Researcher: The target is an ANR family transcriptional regulator from Haemophilus.

Target sequence: MNKTRLKSYLEHANPAKESEQQGNYGLAAKRWRSAWIAAPTETQTNWSFARAEYCFKKAIEEGQIKLEKTRQYDFKQFMGKRDE

Starting nanobody, numbered sequentially along the chain: EVQLVESGGGLVQPGGSLRLSCAASGFTISDAWMSWVRQAPGKGLEWIGTIEDGGSTYYNPSLKSLVTISRDNSKNTLYLQMNSLRAEDTATYYCAAYVFYYDGGKLTIGYYWGQGTTVTVSS

Predicted structure:
Amino acid sequence: MNKTRLKSYLEHANPAKESEQQGNYGLAAKRWRSAWIAAPTETQTNWSFARAEYCFKKAIEEGQIKLEKTRQYDFKQFMGKRDE
Amino acid sequence: EVQLVESGGGLVQPGGSLRLSCAASGFTISDAWMSWVRQAPGKGLEWIGTIEDGGSTYYNPSLKSLVTISRDNSKNTLYLQMNSLRAEDTATYYCAAYVFYYDGGKLTIGYYWGQGTTVTVSS
Repeated sequence: MNKTRLKSYLEHANPAKESEQQGNYGLAAKRWRSAWIAAPTETQTNWSFARAEYCFKKAIEEGQIKLEKTRQYDFKQFMGKRDE
Repeated sequence: EVQLVESGGGLVQPGGSLRLSCAASGFTISDAWMSWVRQAPGKGLEWIGTIEDGGSTYYNPSLKSLVTISRDNSKNTLYLQMNSLRAEDTATYYCAAYVFYYDGGKLTIGYYWGQGTTVTVSS
């Protein structure tokens, strides 16, 4: 077990879950995205990506994220998965 | 007003090296996630790498040995060093920012992209 990667993942995922439960979807999306890049397993990668996308969409709907540029945003195009 | 301005593109021969710059204004780059992204002619966007607000760097695994991302916080400028360039590295290179604001008890996130700088790798 890679304890460093698991610890890094949980340090992002646990606060992401808390932010999401509180309705702070902007912060949750940021934290889930950090968890996604840190994820040590495919299951955690898929889960954190799905949560990040949900929270990002929710944050936009609720006005918690403001986009000022015209280029369409896709997080995988902005930030990919970390290489070990 | 937030602006990202890329520079340093141009024509370079195969095997050459190039450093691109991205001058940021309207926010402090050490408060943001900054990325380099490229688009080859006729292709989609390809993520190159990201530097997080705390300074950690992450790279596309297929490019990791060829590129280095750095920043100079005193100049509010992001850099991309590219080495051993090949024809397939011909693309428009974009600087992008994921900027965080704490506003009235909630986190507001802004996304910004530059206009791009073109790199042509050709004999």

Modeller: All structures and outcomes here are computed from predicted binding interfaces rather than measured.

Researcher: What does Y111→D in the binder's CDR3 do?

Modeller: It is predicted to be deleterious. The tyrosine lies against target L67 and Y73, whereas the aspartate candidate has no reliable placement. A short, charged side chain probably suits those nonpolar surfaces poorly.

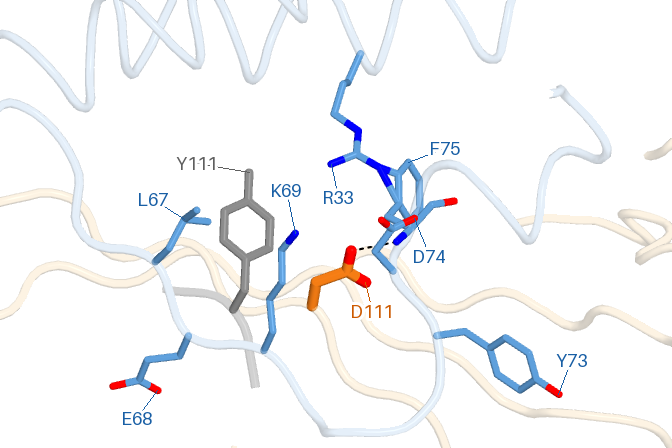
Y111→D near target L67 and Y73, with the old side chain gray, the new one orange and target residues blue. Throughout, dashed lines are the polar contacts of just the one model drawn; the text counts only contacts that most of the models share.

Researcher: And D53→W in CDR2?

Modeller: The calculation disfavors it. The aspartate only grazes target K30, yet with tryptophan the binding arrangement becomes uncertain. Added bulk or lost charge attraction could be responsible.

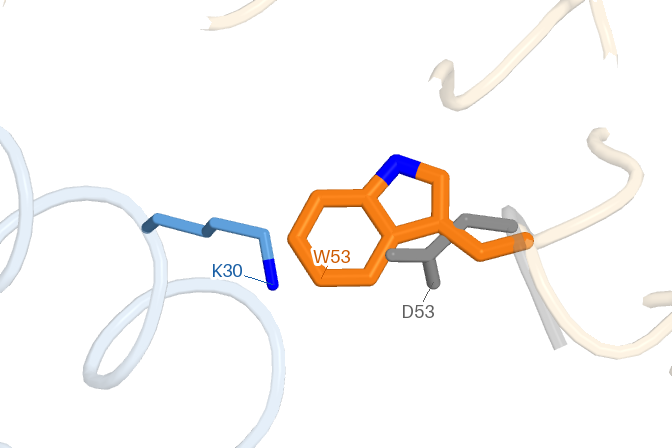
D53→W overlaid on the earlier pose, beside target K30.

Researcher: What about I109→R/Y112→T in CDR3?

Modeller: The pair is disfavored. Binder I109 rests against target G26 and I65 and forms backbone hydrogen bonds with Q64 and K66, while binder Y112 contacts target E68. The candidate cannot be placed reliably, and neither mutation can be singled out.

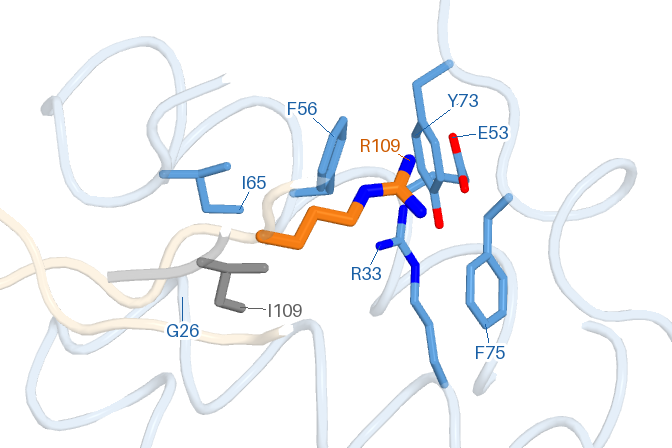
I109→R overlaid on the earlier pose, near target G26, F56 and I65.

Researcher: Suppose only position 112 changes, with Y112→N?

Modeller: That is predicted to be deleterious, with an uncertain pose. Asparagine may be too small to replace the ring against target E68. The starting sequence remains the best design so far.

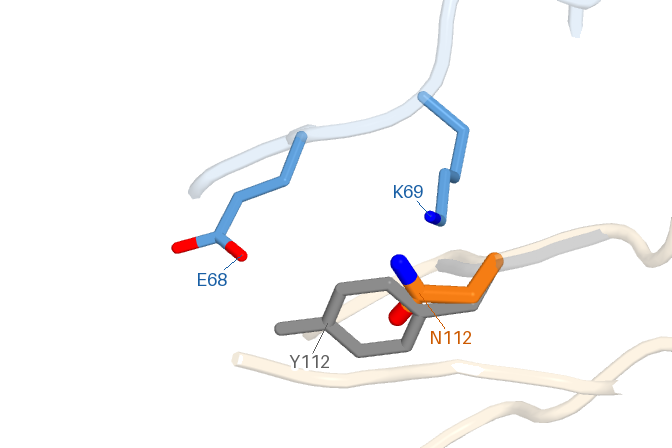
Y112→N overlaid on the earlier pose, with target E68 and K69.

Researcher: How does G105→N/G110→V in CDR3 fare?

Modeller: It is strongly favored and becomes the best design so far. Position 105, previously without a steady partner, gains a backbone hydrogen bond to target N24. Valine packs against target K66, which glycine only brushed. Replacing flexible glycines may steady the loop, though their contributions are not separated.

Elsewhere, binder E52 gains a salt bridge to target R33, binder P61 meets target K81, and the binder's L107 backbone bonds to target N24. Binder W33 loses target M79, and binder S35 loses target F78. Both mutations carry forward.

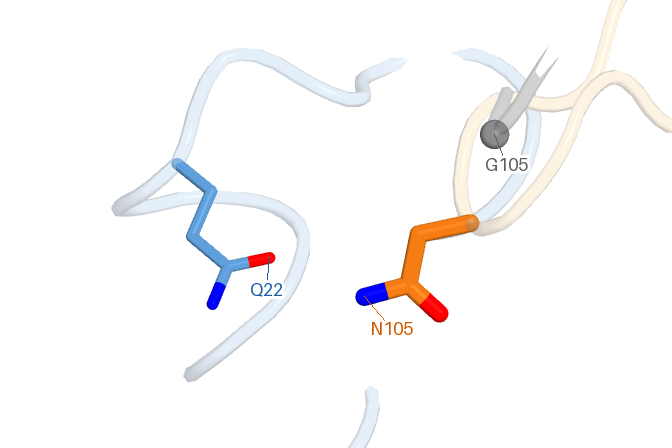
G105→N near target Q22, with the old binder overlaid on the new pose.

Researcher: From there, what does I109→W/Y111→D do?

Modeller: It is strongly disfavored, leaving no dependable pose. Binder I109 and Y111 both pair with the backbone of target K66, and the tyrosine also contacts target L67 and hydrogen-bonds to Q77. Extra bulk and charge together may disrupt this closely fitted stretch.

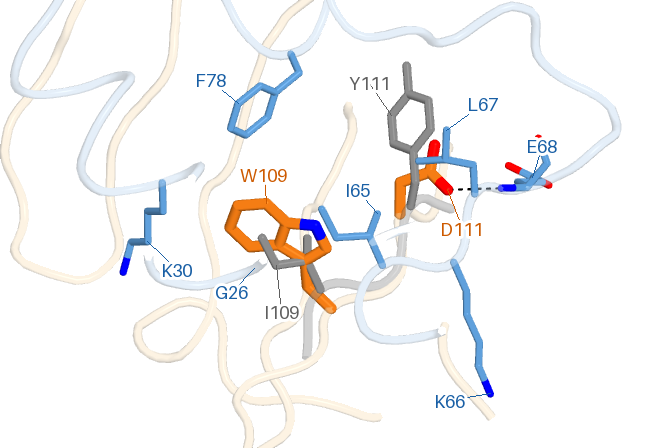
I109→W/Y111→D with target G26, I65, K66 and L67.

Researcher: And Y102→G in CDR3?

Modeller: The calculation disfavors it. Tyrosine only skims target L27 and K30, and glycine has no steady contact, although binder V37 gains one with target Q77. The contacts explain little; the loop may become too flexible.

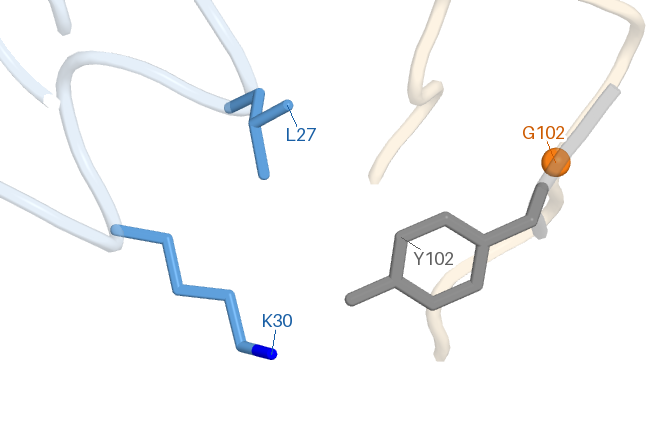
Y102→G with target L27 and K30.

Researcher: What happens with W33→E in CDR1?

Modeller: It is predicted to be strongly deleterious. Tryptophan lies against target K30, R33 and F78, while the glutamate candidate has no reliable placement. A complementary charge apparently cannot replace the broad ring.

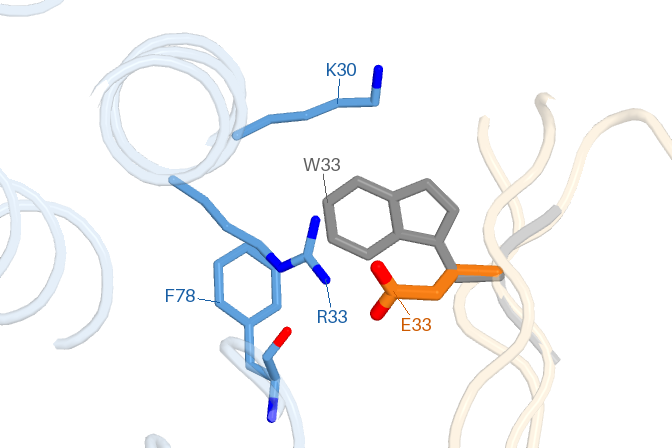
W33→E overlaid on the earlier pose, with target K30, R33 and F78.

Researcher: How about V110→P in CDR3?

Modeller: It is disfavored. Valine's packing against target K66 dwindles to a glancing contact. Proline also restricts the backbone, which may be awkward between two residues that pair with the target's main chain.

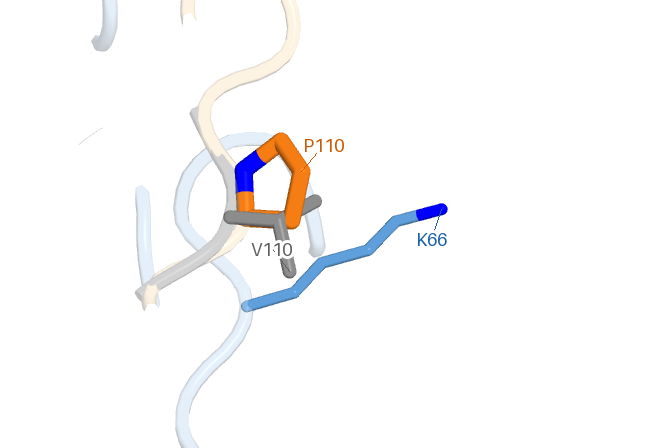
V110→P beside target K66.

Researcher: And L107→D in the same loop?

Modeller: The calculation strongly disfavors it. Leucine contacts target L27 while its backbone bonds to target N24. With aspartate the pose is uncertain, plausibly because a charged group makes a poor partner for a hydrophobic side chain.

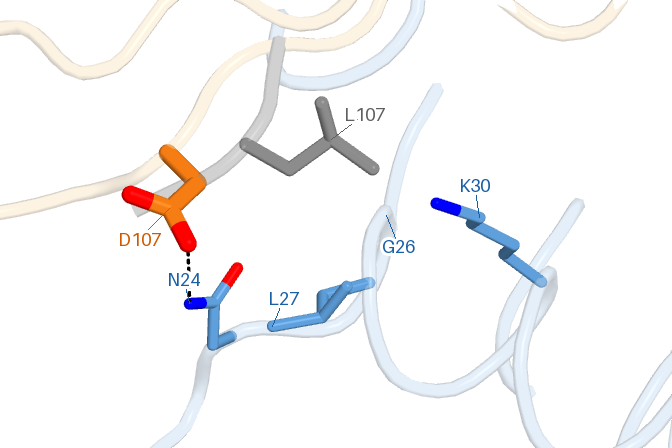
L107→D with target N24, G26, L27 and K30.

Researcher: What does Y102→I/Y111→F give?

Modeller: A strongly deleterious prediction. Isoleucine loses the faint contacts with target L27 and K30. Phenylalanine keeps the backbone bond to target K66 and contacts L67 and Y73, but lacks the hydroxyl, and the hydrogen bond to target Q77 disappears. That loss may matter, although it is not isolated. A new salt bridge from binder D53 to target K30 does not compensate.

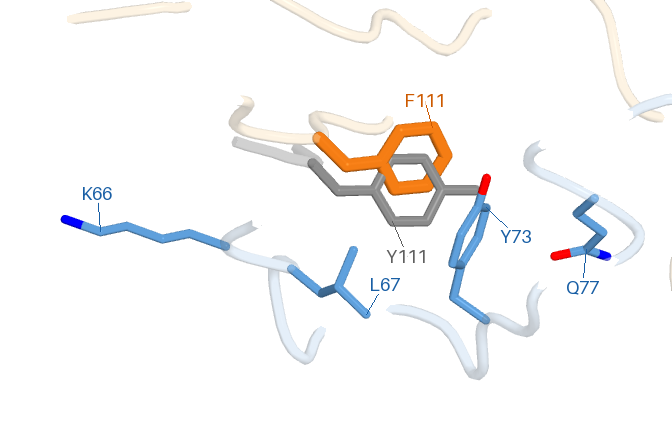
Y111→F with target K66, L67, Y73 and Q77.

Researcher: What about L107→E?

Modeller: It is strongly disfavored, with no trustworthy pose. Glutamate reaches further than aspartate, but neither replaces leucine, which supports a preference for nonpolar contact with target L27.

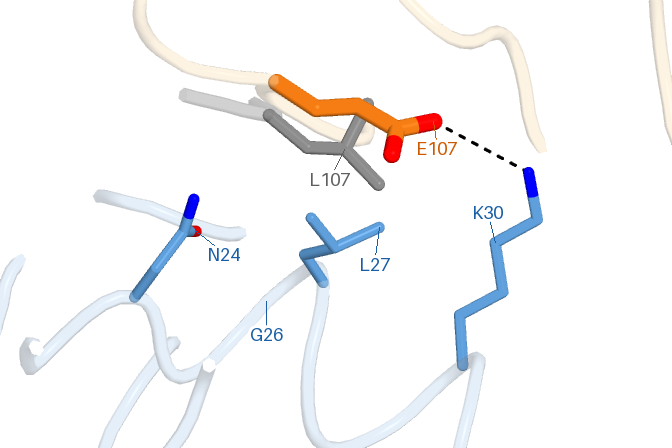
L107→E with target N24, G26, L27 and K30.

Researcher: And W33→A?

Modeller: It is predicted to be strongly deleterious. Alanine keeps none of the ring's contacts with target K30, R33 and F78, though binder D53 gains a salt bridge to target K30. Together with the glutamate result, this suggests that the large packing surface matters.

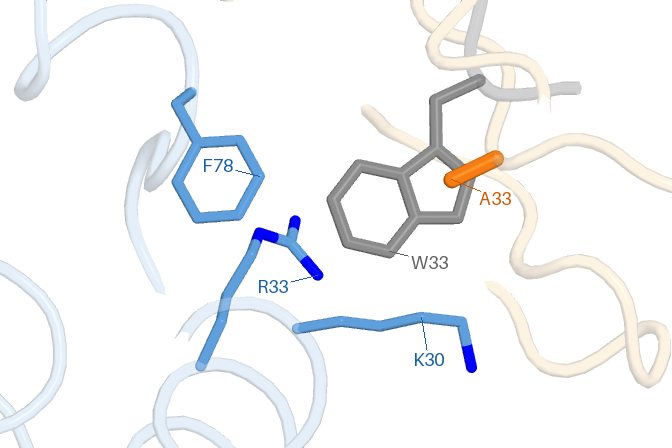
W33→A with target K30, R33 and F78.

Researcher: How does F100→A in CDR3 fare?

Modeller: The calculation strongly disfavors it. Phenylalanine rests against target K30, probably along the lysine's hydrocarbon stem. Alanine offers much less surface, and the candidate's placement is uncertain.

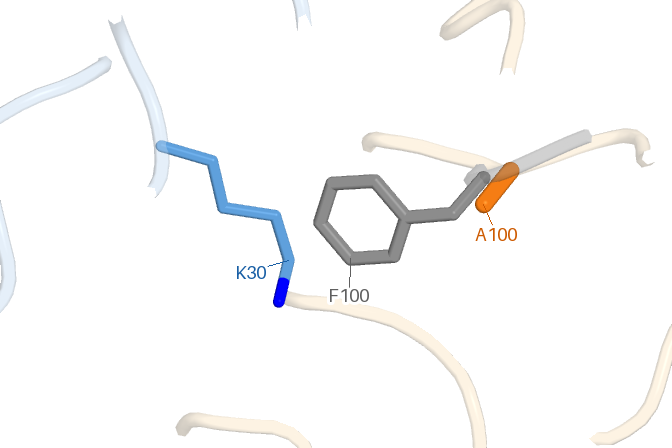
F100→A overlaid on the earlier pose, beside target K30.

Researcher: What about E52→K in CDR2?

Modeller: That is predicted to be strongly deleterious. Glutamate forms a salt bridge with target R33, whereas lysine yields no dependable pose. Repulsion between the positive charges is a likely reason.

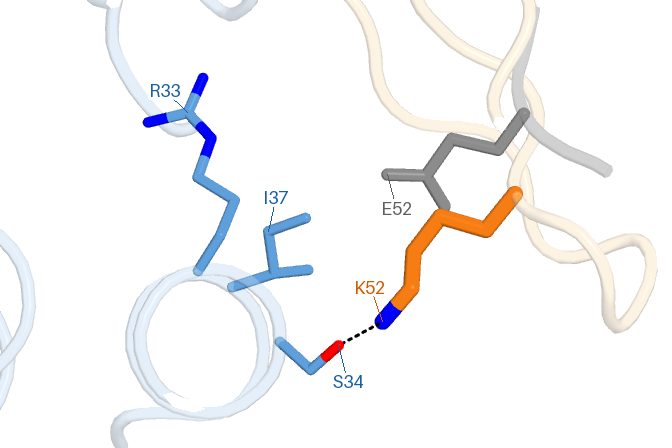
E52→K with target R33, S34 and I37.

Researcher: And F100→L/T108→N in CDR3?

Modeller: The pair is strongly disfavored. Binder F100 contacts target K30 and binder T108 contacts target Q64, but the candidate cannot be positioned reliably. Losing the ring would fit the alanine result, although either mutation could be responsible.

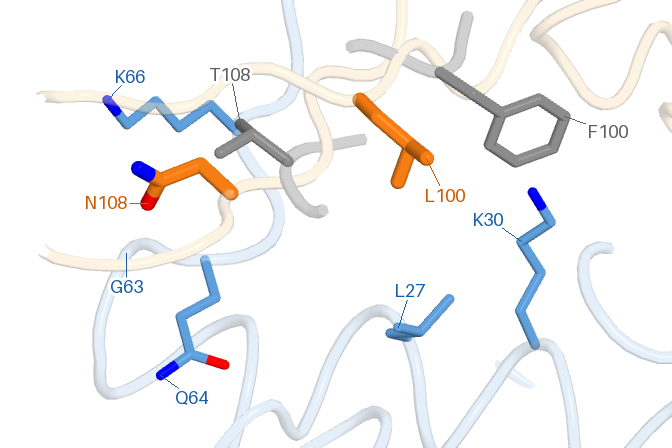
F100→L/T108→N with target L27, K30, Q64 and K66.

Researcher: What does N105→L do?

Modeller: It is disfavored. The backbone hydrogen bond to target N24 gives way to a marginal contact, even though binder K106 now meets that residue and binder Y98 gains a bond to the backbone of target F78. Asparagine may support a more suitable loop shape.

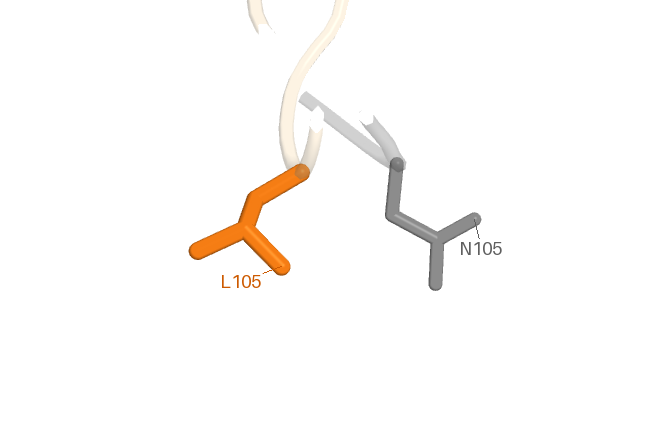
N105→L, with the old binder overlaid on the new pose and no target residue close enough to draw.

Researcher: How about Y102→D?

Modeller: It is predicted to be beneficial and carries forward into the best design so far. The light contacts with target L27 and K30 vanish, and aspartate gains no steady partner, so contacts do not explain the improvement. Since glycine is disfavored here, simply removing the ring seems insufficient; longer-range attraction to target K30 might contribute.

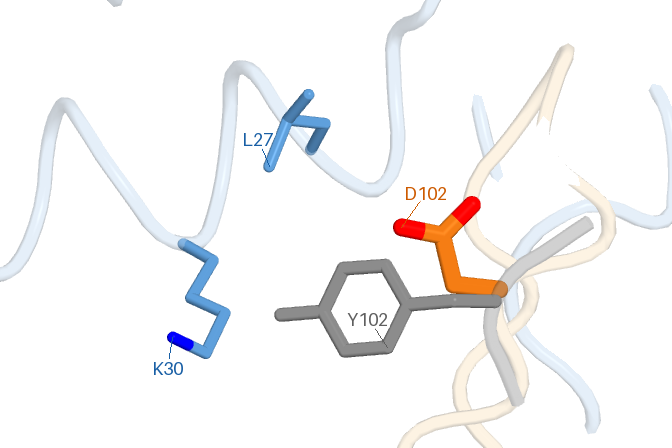
Y102→D with target L27 and K30.

Researcher: And Y98→W in CDR3?

Modeller: The calculation favors it, and it is kept. Tyrosine hydrogen-bonds to the backbone of target D74 and F78 and lies against F78. Tryptophan gives up those bonds but reaches target F56 and L67 as well as F78. Broader hydrophobic packing appears to outweigh both the lost bonds and a lost contact between binder K64 and target D83.

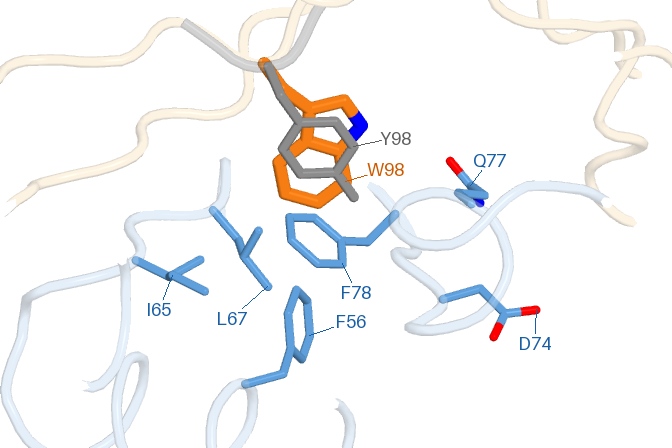
Y98→W with target F56, L67, D74 and F78.

Researcher: Which design is best overall?

Modeller: The one carrying Y98→W/Y102→D/G105→N/G110→V. The calculation strongly favors it over the start, and its interface is predicted with confidence.

Final sequence: EVQLVESGGGLVQPGGSLRLSCAASGFTISDAWMSWVRQAPGKGLEWIGTIEDGGSTYYNPSLKSLVTISRDNSKNTLYLQMNSLRAEDTATYYCAAWVFYDDGNKLTIVYYWGQGTTVTVSS

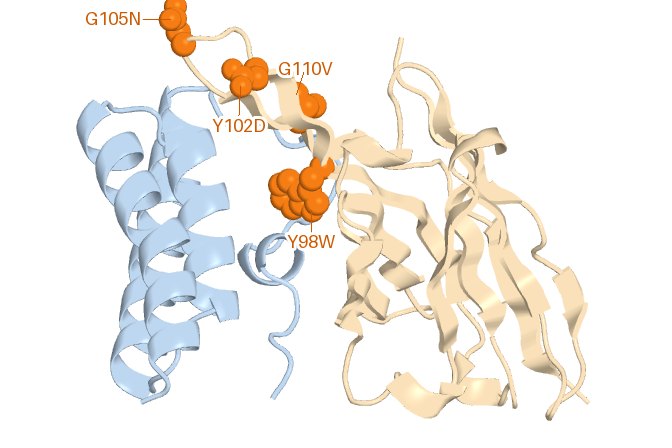
The final complex, with the target pale blue, the binder pale orange and the side chains that differ from the start as orange spheres.

Researcher: What does this target want from a binder?

Modeller: The predictions favor a CDR3 whose I109 and Y111 pair with the backbone of target Q64 and K66, with valine between them and the tyrosine bonding to target Q77. Asparagine suits binder position 105, beside target N24.

They also favor large nonpolar side chains: binder W98 against target F56, L67 and F78, binder W33 and F100 around target K30, and binder L107 against target L27. Acidic residues suit binder position 52, facing target R33, and position 102, which has no steady contact.

The changes to avoid, by these predictions, are acids at binder positions 33, 107 and 111, small replacements for the rings at 33 and 100, lysine at 52, tryptophan at 53, glycine at 102 and proline at 110.